Scientist: The target is a bacterial DUF5615 domain-containing protein: MKILLDMNLSPSWVSTLRDGGHQATHWSSVGDASAPDTEIMQWARDHEHVVFTHDLDYGALLYATNASAPSVIQIRGEELRPQFIGDLVMSAIRKASVDLLAGALVTIDPHKMRISTLPLGRKG
The starting design is an antibody Fv: VH: EVQLVQSGAEVKKPGSSVKVSCKASGGTFSRYAFSWVRQAPGQGLEWMGVIIPIAGKTDYAQKFQGRVTITADESTSTAYMELSSLRSEDTAVYYCARALDPLEPDTILYWGQGTLVTVSS VL: NFMLTQPHSVSESPGKTVTISCTRSSGSIGSDYVQWYQQRPGSAPTTVIYRDDERMSGVPDRFSGSIDSSSNSASLTISGLKTEDEADYYCQSSEFSKGIIVFGGGTKLTVL

Predicted structure:
């Protein structure tokens, strides 16, 4: 799976995700560190990447734009380091892989994983 | 600091409608979900519905579908609940409540002070 | 839709521990978060526990929440009971994918 990490997650995630068999790119190697979230999301759409983030703004943008892409993996919680939550994240990606490829918001915390099909803004 | 301030108590006749307001402060109004929950005298909490203003998304409890309308005004940071075709059993305290954050509309955290609506002839 | 069933009332002496149960009728209790609210007479509800076991700011650490998958239930435990803990307590959960929110019937806690 092609995964784009935003600026709010450590670049050390890149090696962790690659060891798990994914293509991973950190935004710091792609564009301006001060780029707006809309630019990052557009790049992810254009390059068929799933956004991996801790920032609530990506979820809010998916709601506001009613977008079908990109898919977003949202980590919730205080611990963000790969050595502590790496296995949890890898397990969640495997379980949600079909949904993430089709368009989804996947929220991960130590107790639960939630999957919301994109677009978020309408049920019918 | 999150605060939810509701409109004052109302006395209504059967068959009329009531519209209760809930002005929110603390955080970006449009991004949070707002639920309405009522409590009849001596009874428990009963969920009526929810709005996510930024998405324009509403969900209503089946019991209230067709009688309740939940709306929001981003310019005044105010959520509204309107209940039509009022009956005496609609006498209750009506609460607005705000969710934890935009991603968890179902995690209700902050409560308004409540609005008593009395339906009597 | 599912129901959340709570005991109608519980009572216990000051300084003791009480546990209030919240049993989900269908679907797993572990699929969605459980919240707990306290409501004193004449007052609005206030949140004491959210996301199963997180205490709201200002809530004493003698309040705790837990999940028991084997009984399909959540629990609110209050240790070191004080007379000020006398209130109604409600659990709340959801079916997140369907946008459904459900409250338990409530439990009256009496401290004698």
């Amino acid at each position: 799976m092609k995964i784009l990490l935003d600026m709010n997650l450590s670049p050390s995630w890149v090696s962790t995700l690659r060891d798990g068999g994914h293509q991973a790119t950190h935004w710091s190697s792609v564009g301006d560190a001060s780029a707006p979230d809309t630019e990052i999301m557009q790049w992810a759409r254009d390059h068929e990447h799933v956004v991996f983030t801790h920032d609530l703004d990506y979820g809010a943008l998916l709601y506001a734009t009613n977008a079908s892409a990109p898919s977003v993996i949202q980590i919730r919680g205080e611990e963000l380091r790969p050595q502590f939550i790496g296995d949890l994240v890898m397990s969640a990606i495997r379980k949600a892989s079909v949904d993430l490829l089709a368009g989804a918001l996947v929220t991960i915390d130590p107790h639960k994983m939630r999957i919301s099909t994109l677009p978020l803004g309408r049920k019918g | 600091e999150v605060q939810l301030v509701q409109s004052g108590a109302e006395v209504k006749k059967p068959g009329s409608s009531v519209k209760v307001s809930c002005k929110a402060s603390g955080g970006t109004f449009s991004r949070y979900a707002f639920s309405w929950v009522r409590q009849a005298p001596g009874q428990g909490l009963e969920w009526m519905g929810v709005i996510i203003p930024i998405a324009g998304k509403t969900d209503y409890a089946q019991k209230f579908q067709g009688r309740v309308t939940i709306t929001a005004d981003e310019s005044t940071s105010t959520a509204y609940m309107e209940l039509s075709s009022l009956r005496s059993e609609d006498t209750a305290v009506y609460y607005c409540a705000r969710a934890l954050d935009p991603l968890e509309p179902d995690t209700i955290l902050y409560w308004g002070q409540g609005t008593l609506v009395t339906v009597s002839s | 839709n599912f129901m959340l069933t709570q005991p109608h009332s519980v009572s216990e002496s000051p300084g003791k521990t009480v546990t209030i149960s919240c049993t989900r009728s269908s679907g797993s209790i572990g699929s969605d978060y459980v919240q707990w609210y306290q409501q004193r007479p004449g007052s609005a509800p206030t949140t004491v526990i959210y996301r199963d076991d997180e205490r709201m700011s200002g809530v004493p650490d003698r309040f705790s929440g837990s999940i028991d998958s084997s009984s399909n239930s959540a629990s609110l435990t209050i240790s070191g009971l004080k007379t000020e803990d006398e209130a109604d307590y409600y659990c709340q959960s959801s079916e997140f994918s369907k946008g459904i929110i459900v409250f338990g019937g409530g439990t009256k806690l009496t401290v004698l």
How does it sit?

Colleague: Every structure here is predicted, and every outcome is computed from those structures rather than measured. H: and L: mark the binder's heavy and light chains, each numbered sequentially; unprefixed residues are the target's.

The heavy CDR loops lie against a helical patch including L56, A60 and Y63, while acidic CDR-H3 residues pair with R76 and R114. The light chain meets D109, K112 and R114.

Scientist: Does the H:T28→I and H:D106→E variant enhance binding?

Colleague: Yes, it is predicted to, and it becomes the running best. Position H:28 makes no lasting contact either way, and H:E106 keeps the salt bridge to R114. Neighbouring contacts shift, with H:I54 reaching A60 and H:L103 leaving Q74, but neither substitution can take sole credit.

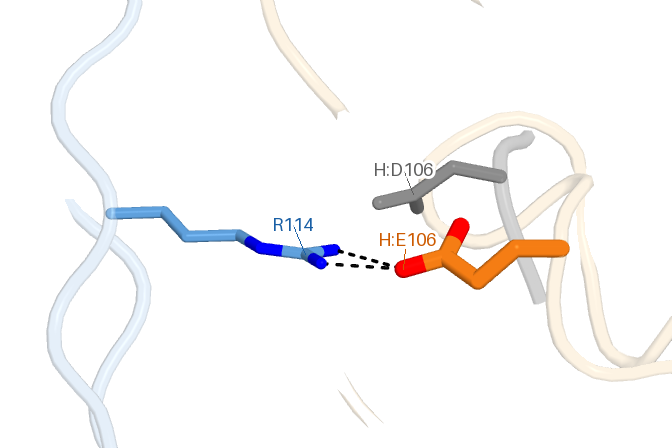
H:D106→E beside R114, with the old side chain gray, the new one orange and target residues blue. Only one of the repeated predictions is pictured each time, with dashes for its possible hydrogen bonds; a bond that most other predictions lack is treated as absent in the text.

Scientist: Is binding worse or better with L:G30→D and L:F96→R?

Colleague: Far worse, by prediction. Previously the L:G30 backbone hydrogen-bonds to K112 and L:F96 rests against R114. Arginine might repel R114, but no reliable pose emerges to support that.

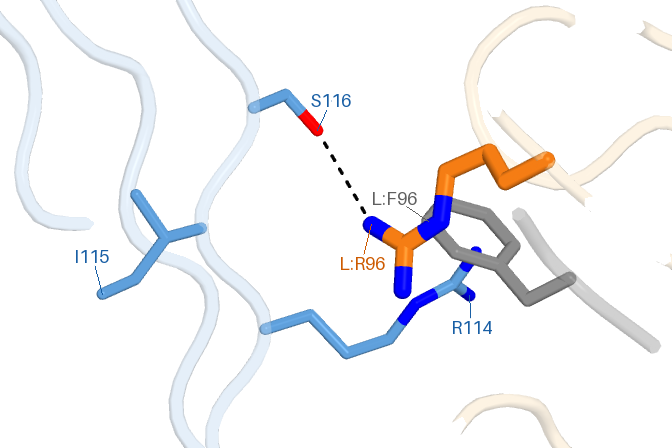
L:F96→R with R114, I115 and S116.

Scientist: How does H:L103→W with L:G30→Q compare with the running best?

Colleague: Its predicted affinity falls far short. H:L103 fits against G59, Y63 and L105, where tryptophan may be too bulky, and replacing L:G30 might disturb its backbone bond to K112. The variant's placement is too uncertain to tell.

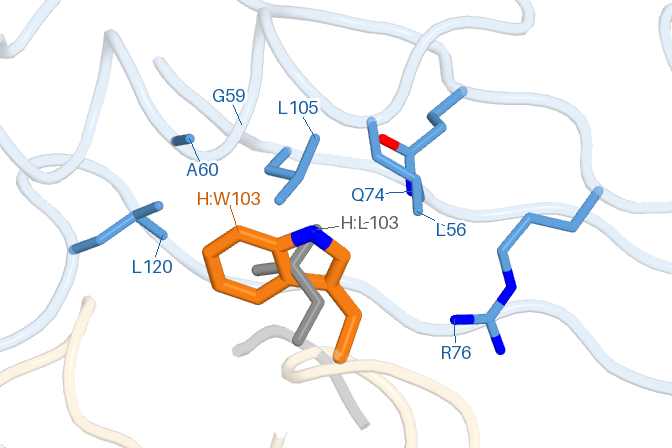
H:L103→W among L56, G59, R76 and L105.

Scientist: Characterise the outcome of H:E104→D.

Colleague: Predicted binding is severely impaired. The CDR-H3 glutamate lies along R76 and forms a salt bridge with it. Aspartate keeps the charge but is one carbon shorter, which suggests geometry matters in this version of the loop, though there is no dependable pose to inspect.

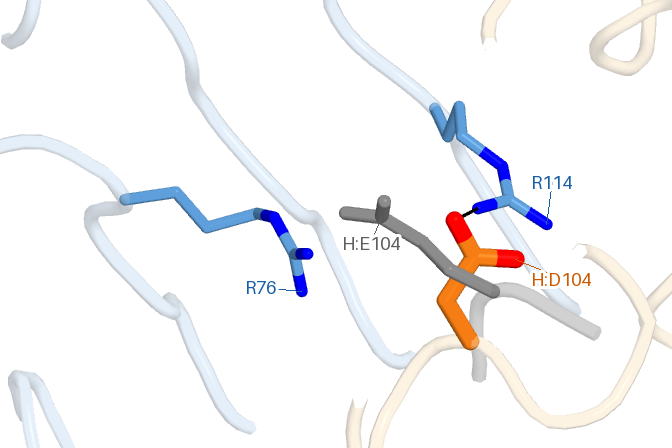
H:E104→D with R76 and R114.

Scientist: Does H:P102→F enhance binding?

Colleague: Yes, modelled binding improves, making this the running best. In CDR-H3, proline contacts only Y63, whereas phenylalanine also covers L56, G59 and A60. Its ring probably suits the surface left open by the small glycine and alanine. H:D101 and H:L103 also settle against L56, although some packing elsewhere is lost.

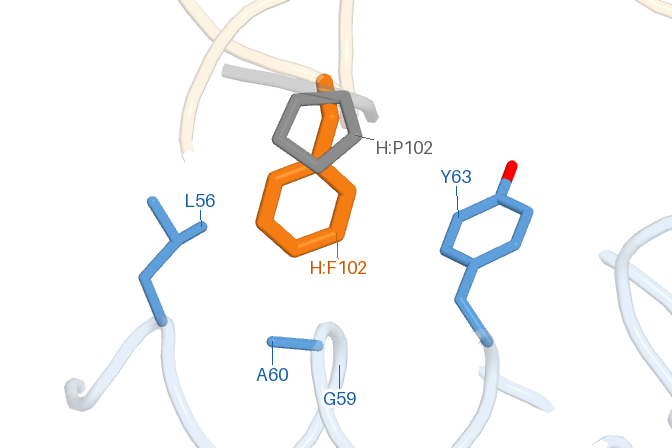
H:P102→F with L56, G59, A60 and Y63.

Scientist: Is binding worse or better with L:R51→F and L:D53→A?

Colleague: Much worse, as computed. In CDR-L2, L:R51 pairs with D109 despite lying near the positive R76, and L:D53 grazes H111. Removing both polar side chains may suit this charged patch poorly, but the variant cannot be placed with confidence.

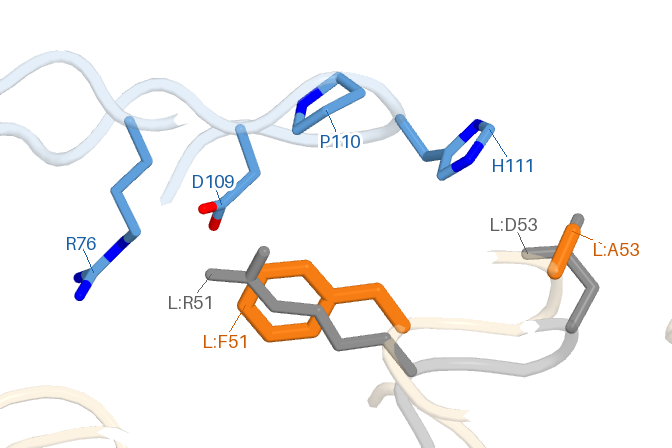
L:R51→F and L:D53→A with R76, D109 and H111.

Scientist: How does H:R31→Y with L:D52→Q compare in affinity?

Colleague: It is predicted to outperform the running best by a wide margin, and replaces it. In CDR-H1, arginine's salt bridge to D57 gives way to a tyrosine that hydrogen-bonds to D57 and nestles against L56, D57 and A60. L:Q52 gives up the K112 salt bridge and only brushes H111. Meanwhile L:S31 gains a backbone hydrogen bond to K112, and L:R51 trades its D109 salt bridge for a backbone bond to H111. Either substitution, or both, could be responsible.

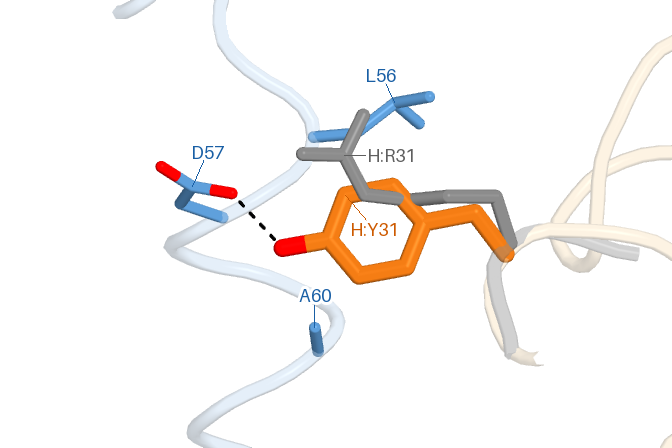
H:R31→Y with L56, D57 and A60.

Scientist: Characterise the outcome of H:A55→S with H:E104→R.

Colleague: Computed binding is greatly impaired, with no trustworthy pose. H:A55 touches Y63 and H:E104 pairs with R76. Serine adds polarity at a hydrophobic contact, and arginine puts a positive charge by R76, so either could hurt.

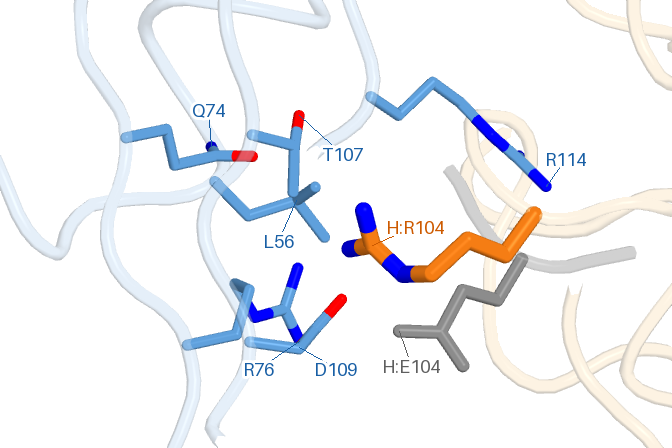
H:E104→R with R76, D109 and R114.

Scientist: Does L:Y33→T with L:F96→L enhance binding?

Colleague: No, it sharply reduces predicted binding. L:Y33 hydrogen-bonds to D109 and lies against D109, K112 and R114, while L:F96 also flanks R114. Both smaller replacements merely skim R114, and L:D32 switches its salt bridge from R114 to K112. Losing the aromatic cover around that arginine is a plausible cause.

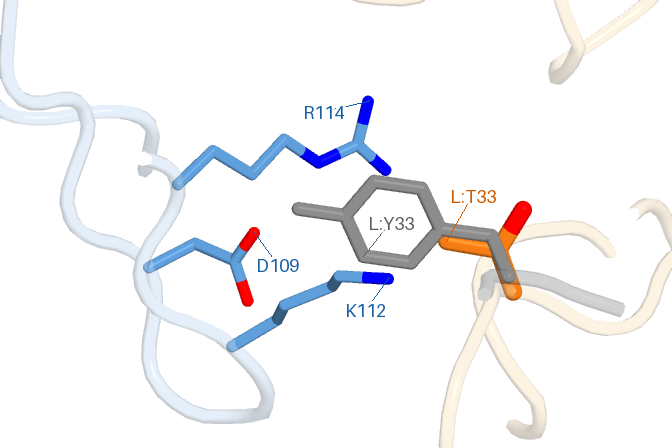
L:Y33→T with D109, K112 and R114.

Scientist: Is binding worse or better with H:Y31→K and H:K57→A?

Colleague: Worse, in the prediction. H:K31 hardly reaches D57, losing tyrosine's packing and hydrogen bond. In CDR-H2, H:A57 exchanges a faint contact with K123 for packing against R122, which apparently does not compensate.

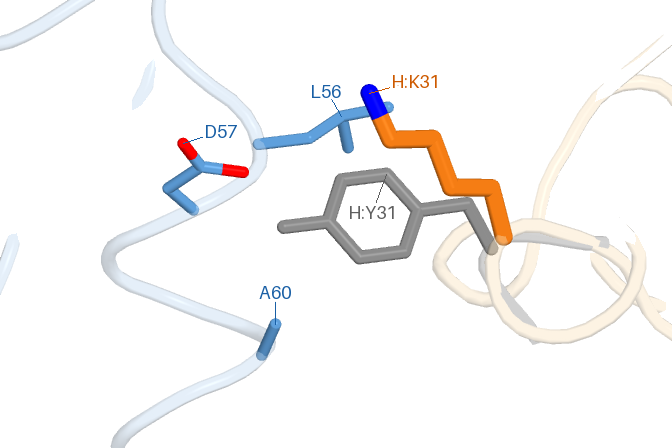
H:Y31→K with L56, D57 and A60.

Scientist: How does H:Y31→L with H:E104→I compare with the running best?

Colleague: Its expected affinity falls far short. Leucine only grazes the patch that tyrosine covers, and isoleucine still lies against R76 but cannot form the salt bridge. Hydrophobicity alone seems insufficient for this pair of positions.

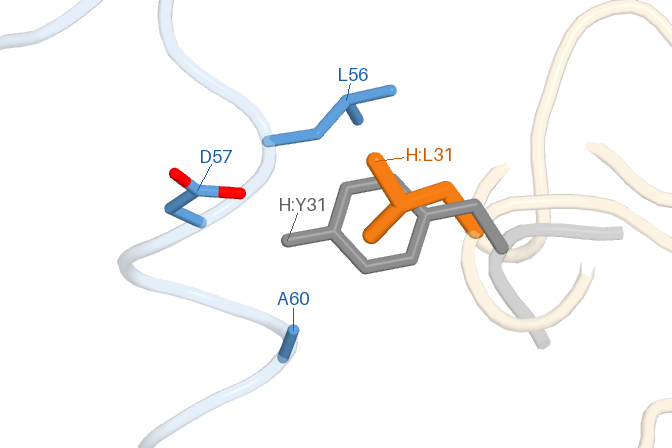
H:Y31→L with L56, D57 and A60.

Scientist: Characterise the outcome of H:G56→K with L:S31→E.

Colleague: Predicted binding is essentially unchanged, so the running best stays. Position H:56 scarcely meets R122 either way. L:E31 retains the hydrogen bond to K112, presumably because a backbone contact depends little on this side chain.

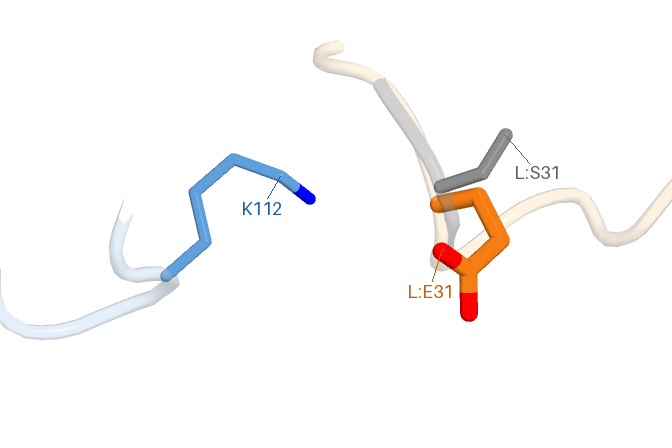
L:S31→E beside K112.

Scientist: Does L:Y33→W with L:F96→S enhance binding?

Colleague: No, modelled binding drops steeply. Tryptophan contacts D109, H111 and K112, but lacks tyrosine's hydrogen bond to D109 and its packing against R114. Serine replaces phenylalanine's packing with a hydrogen bond to R114. Again that arginine loses its aromatic neighbours, which may explain the drop.

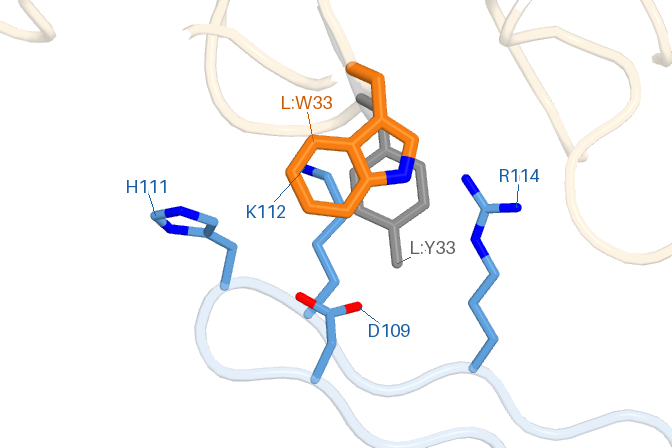
L:Y33→W with D109, H111, K112 and R114.

Scientist: Is binding worse or better with H:G56→W and L:G30→Y?

Colleague: Neither; it is predicted to be about the same, and the pair is not kept. L:Y30 preserves the backbone bond to K112, so glycine is not essential there. Tryptophan turns a glancing contact into packing against R122 and K123, but this loop contact brings no evident gain.

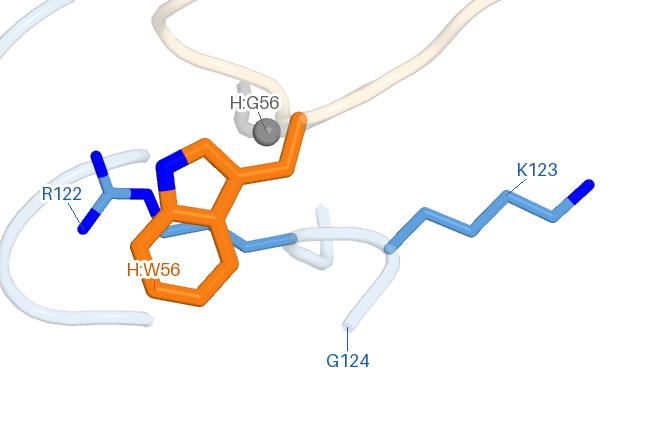
H:G56→W with R122, K123 and G124.

Scientist: How does H:Y31→R with H:E104→D compare with the running best?

Colleague: It falls short in predicted affinity. Arginine regains the D57 salt bridge and touches A60, but loses L56. Aspartate forms salt bridges with R76 and R114, so it can reach here, yet lacks glutamate's packing along R76. Reduced packing at either position may be the cost.

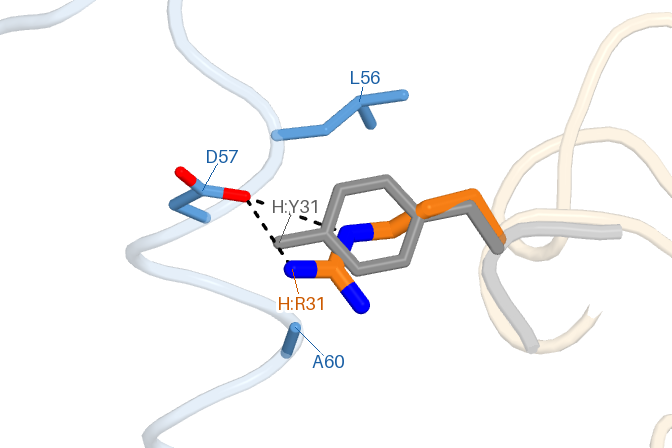
H:Y31→R with L56, D57 and A60.

Scientist: Which design is best overall?

Colleague: The one carrying H:T28→I, H:R31→Y, H:P102→F, H:D106→E and L:D52→Q. Its interface is confidently modelled and its predicted binding is far better than the starting design's. Its sequence is: VH: EVQLVQSGAEVKKPGSSVKVSCKASGGIFSYYAFSWVRQAPGQGLEWMGVIIPIAGKTDYAQKFQGRVTITADESTSTAYMELSSLRSEDTAVYYCARALDFLEPETILYWGQGTLVTVSS VL: NFMLTQPHSVSESPGKTVTISCTRSSGSIGSDYVQWYQQRPGSAPTTVIYRQDERMSGVPDRFSGSIDSSSNSASLTISGLKTEDEADYYCQSSEFSKGIIVFGGGTKLTVL

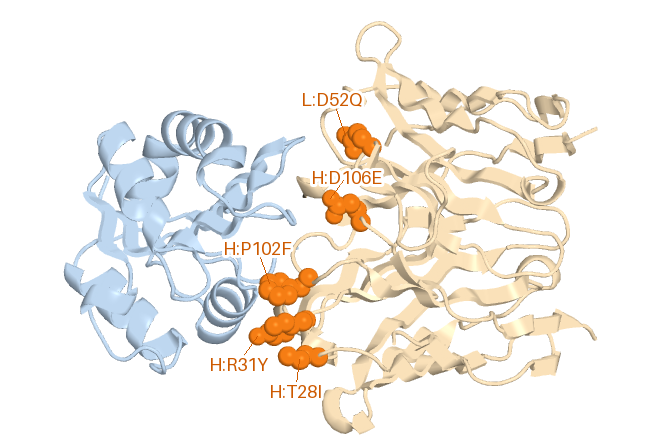
The final complex, with the target pale blue, the binder pale orange and side chains that differ from the start as orange spheres.

Scientist: What does this target want from a binder?

Colleague: The predictions favor aromatic rings on the helical patch: phenylalanine at H:102, the only gain isolated by a single substitution, and tyrosine at H:31, which also bonds to D57. They favor acids facing R76 and R114, especially glutamate at H:104, alongside H:D101, H:E106 and L:D32. Paired substitutions also support keeping L:Y33 and L:F96 around R114, leucine at H:103, and the polar L:R51 and L:D53.

They disfavor shortening, neutralising or reversing the acid at H:104, replacing the ring at H:31, and stripping the aromatic cover from R114. Larger side chains at H:56, L:30 and L:31 can be tolerated but show no predicted benefit.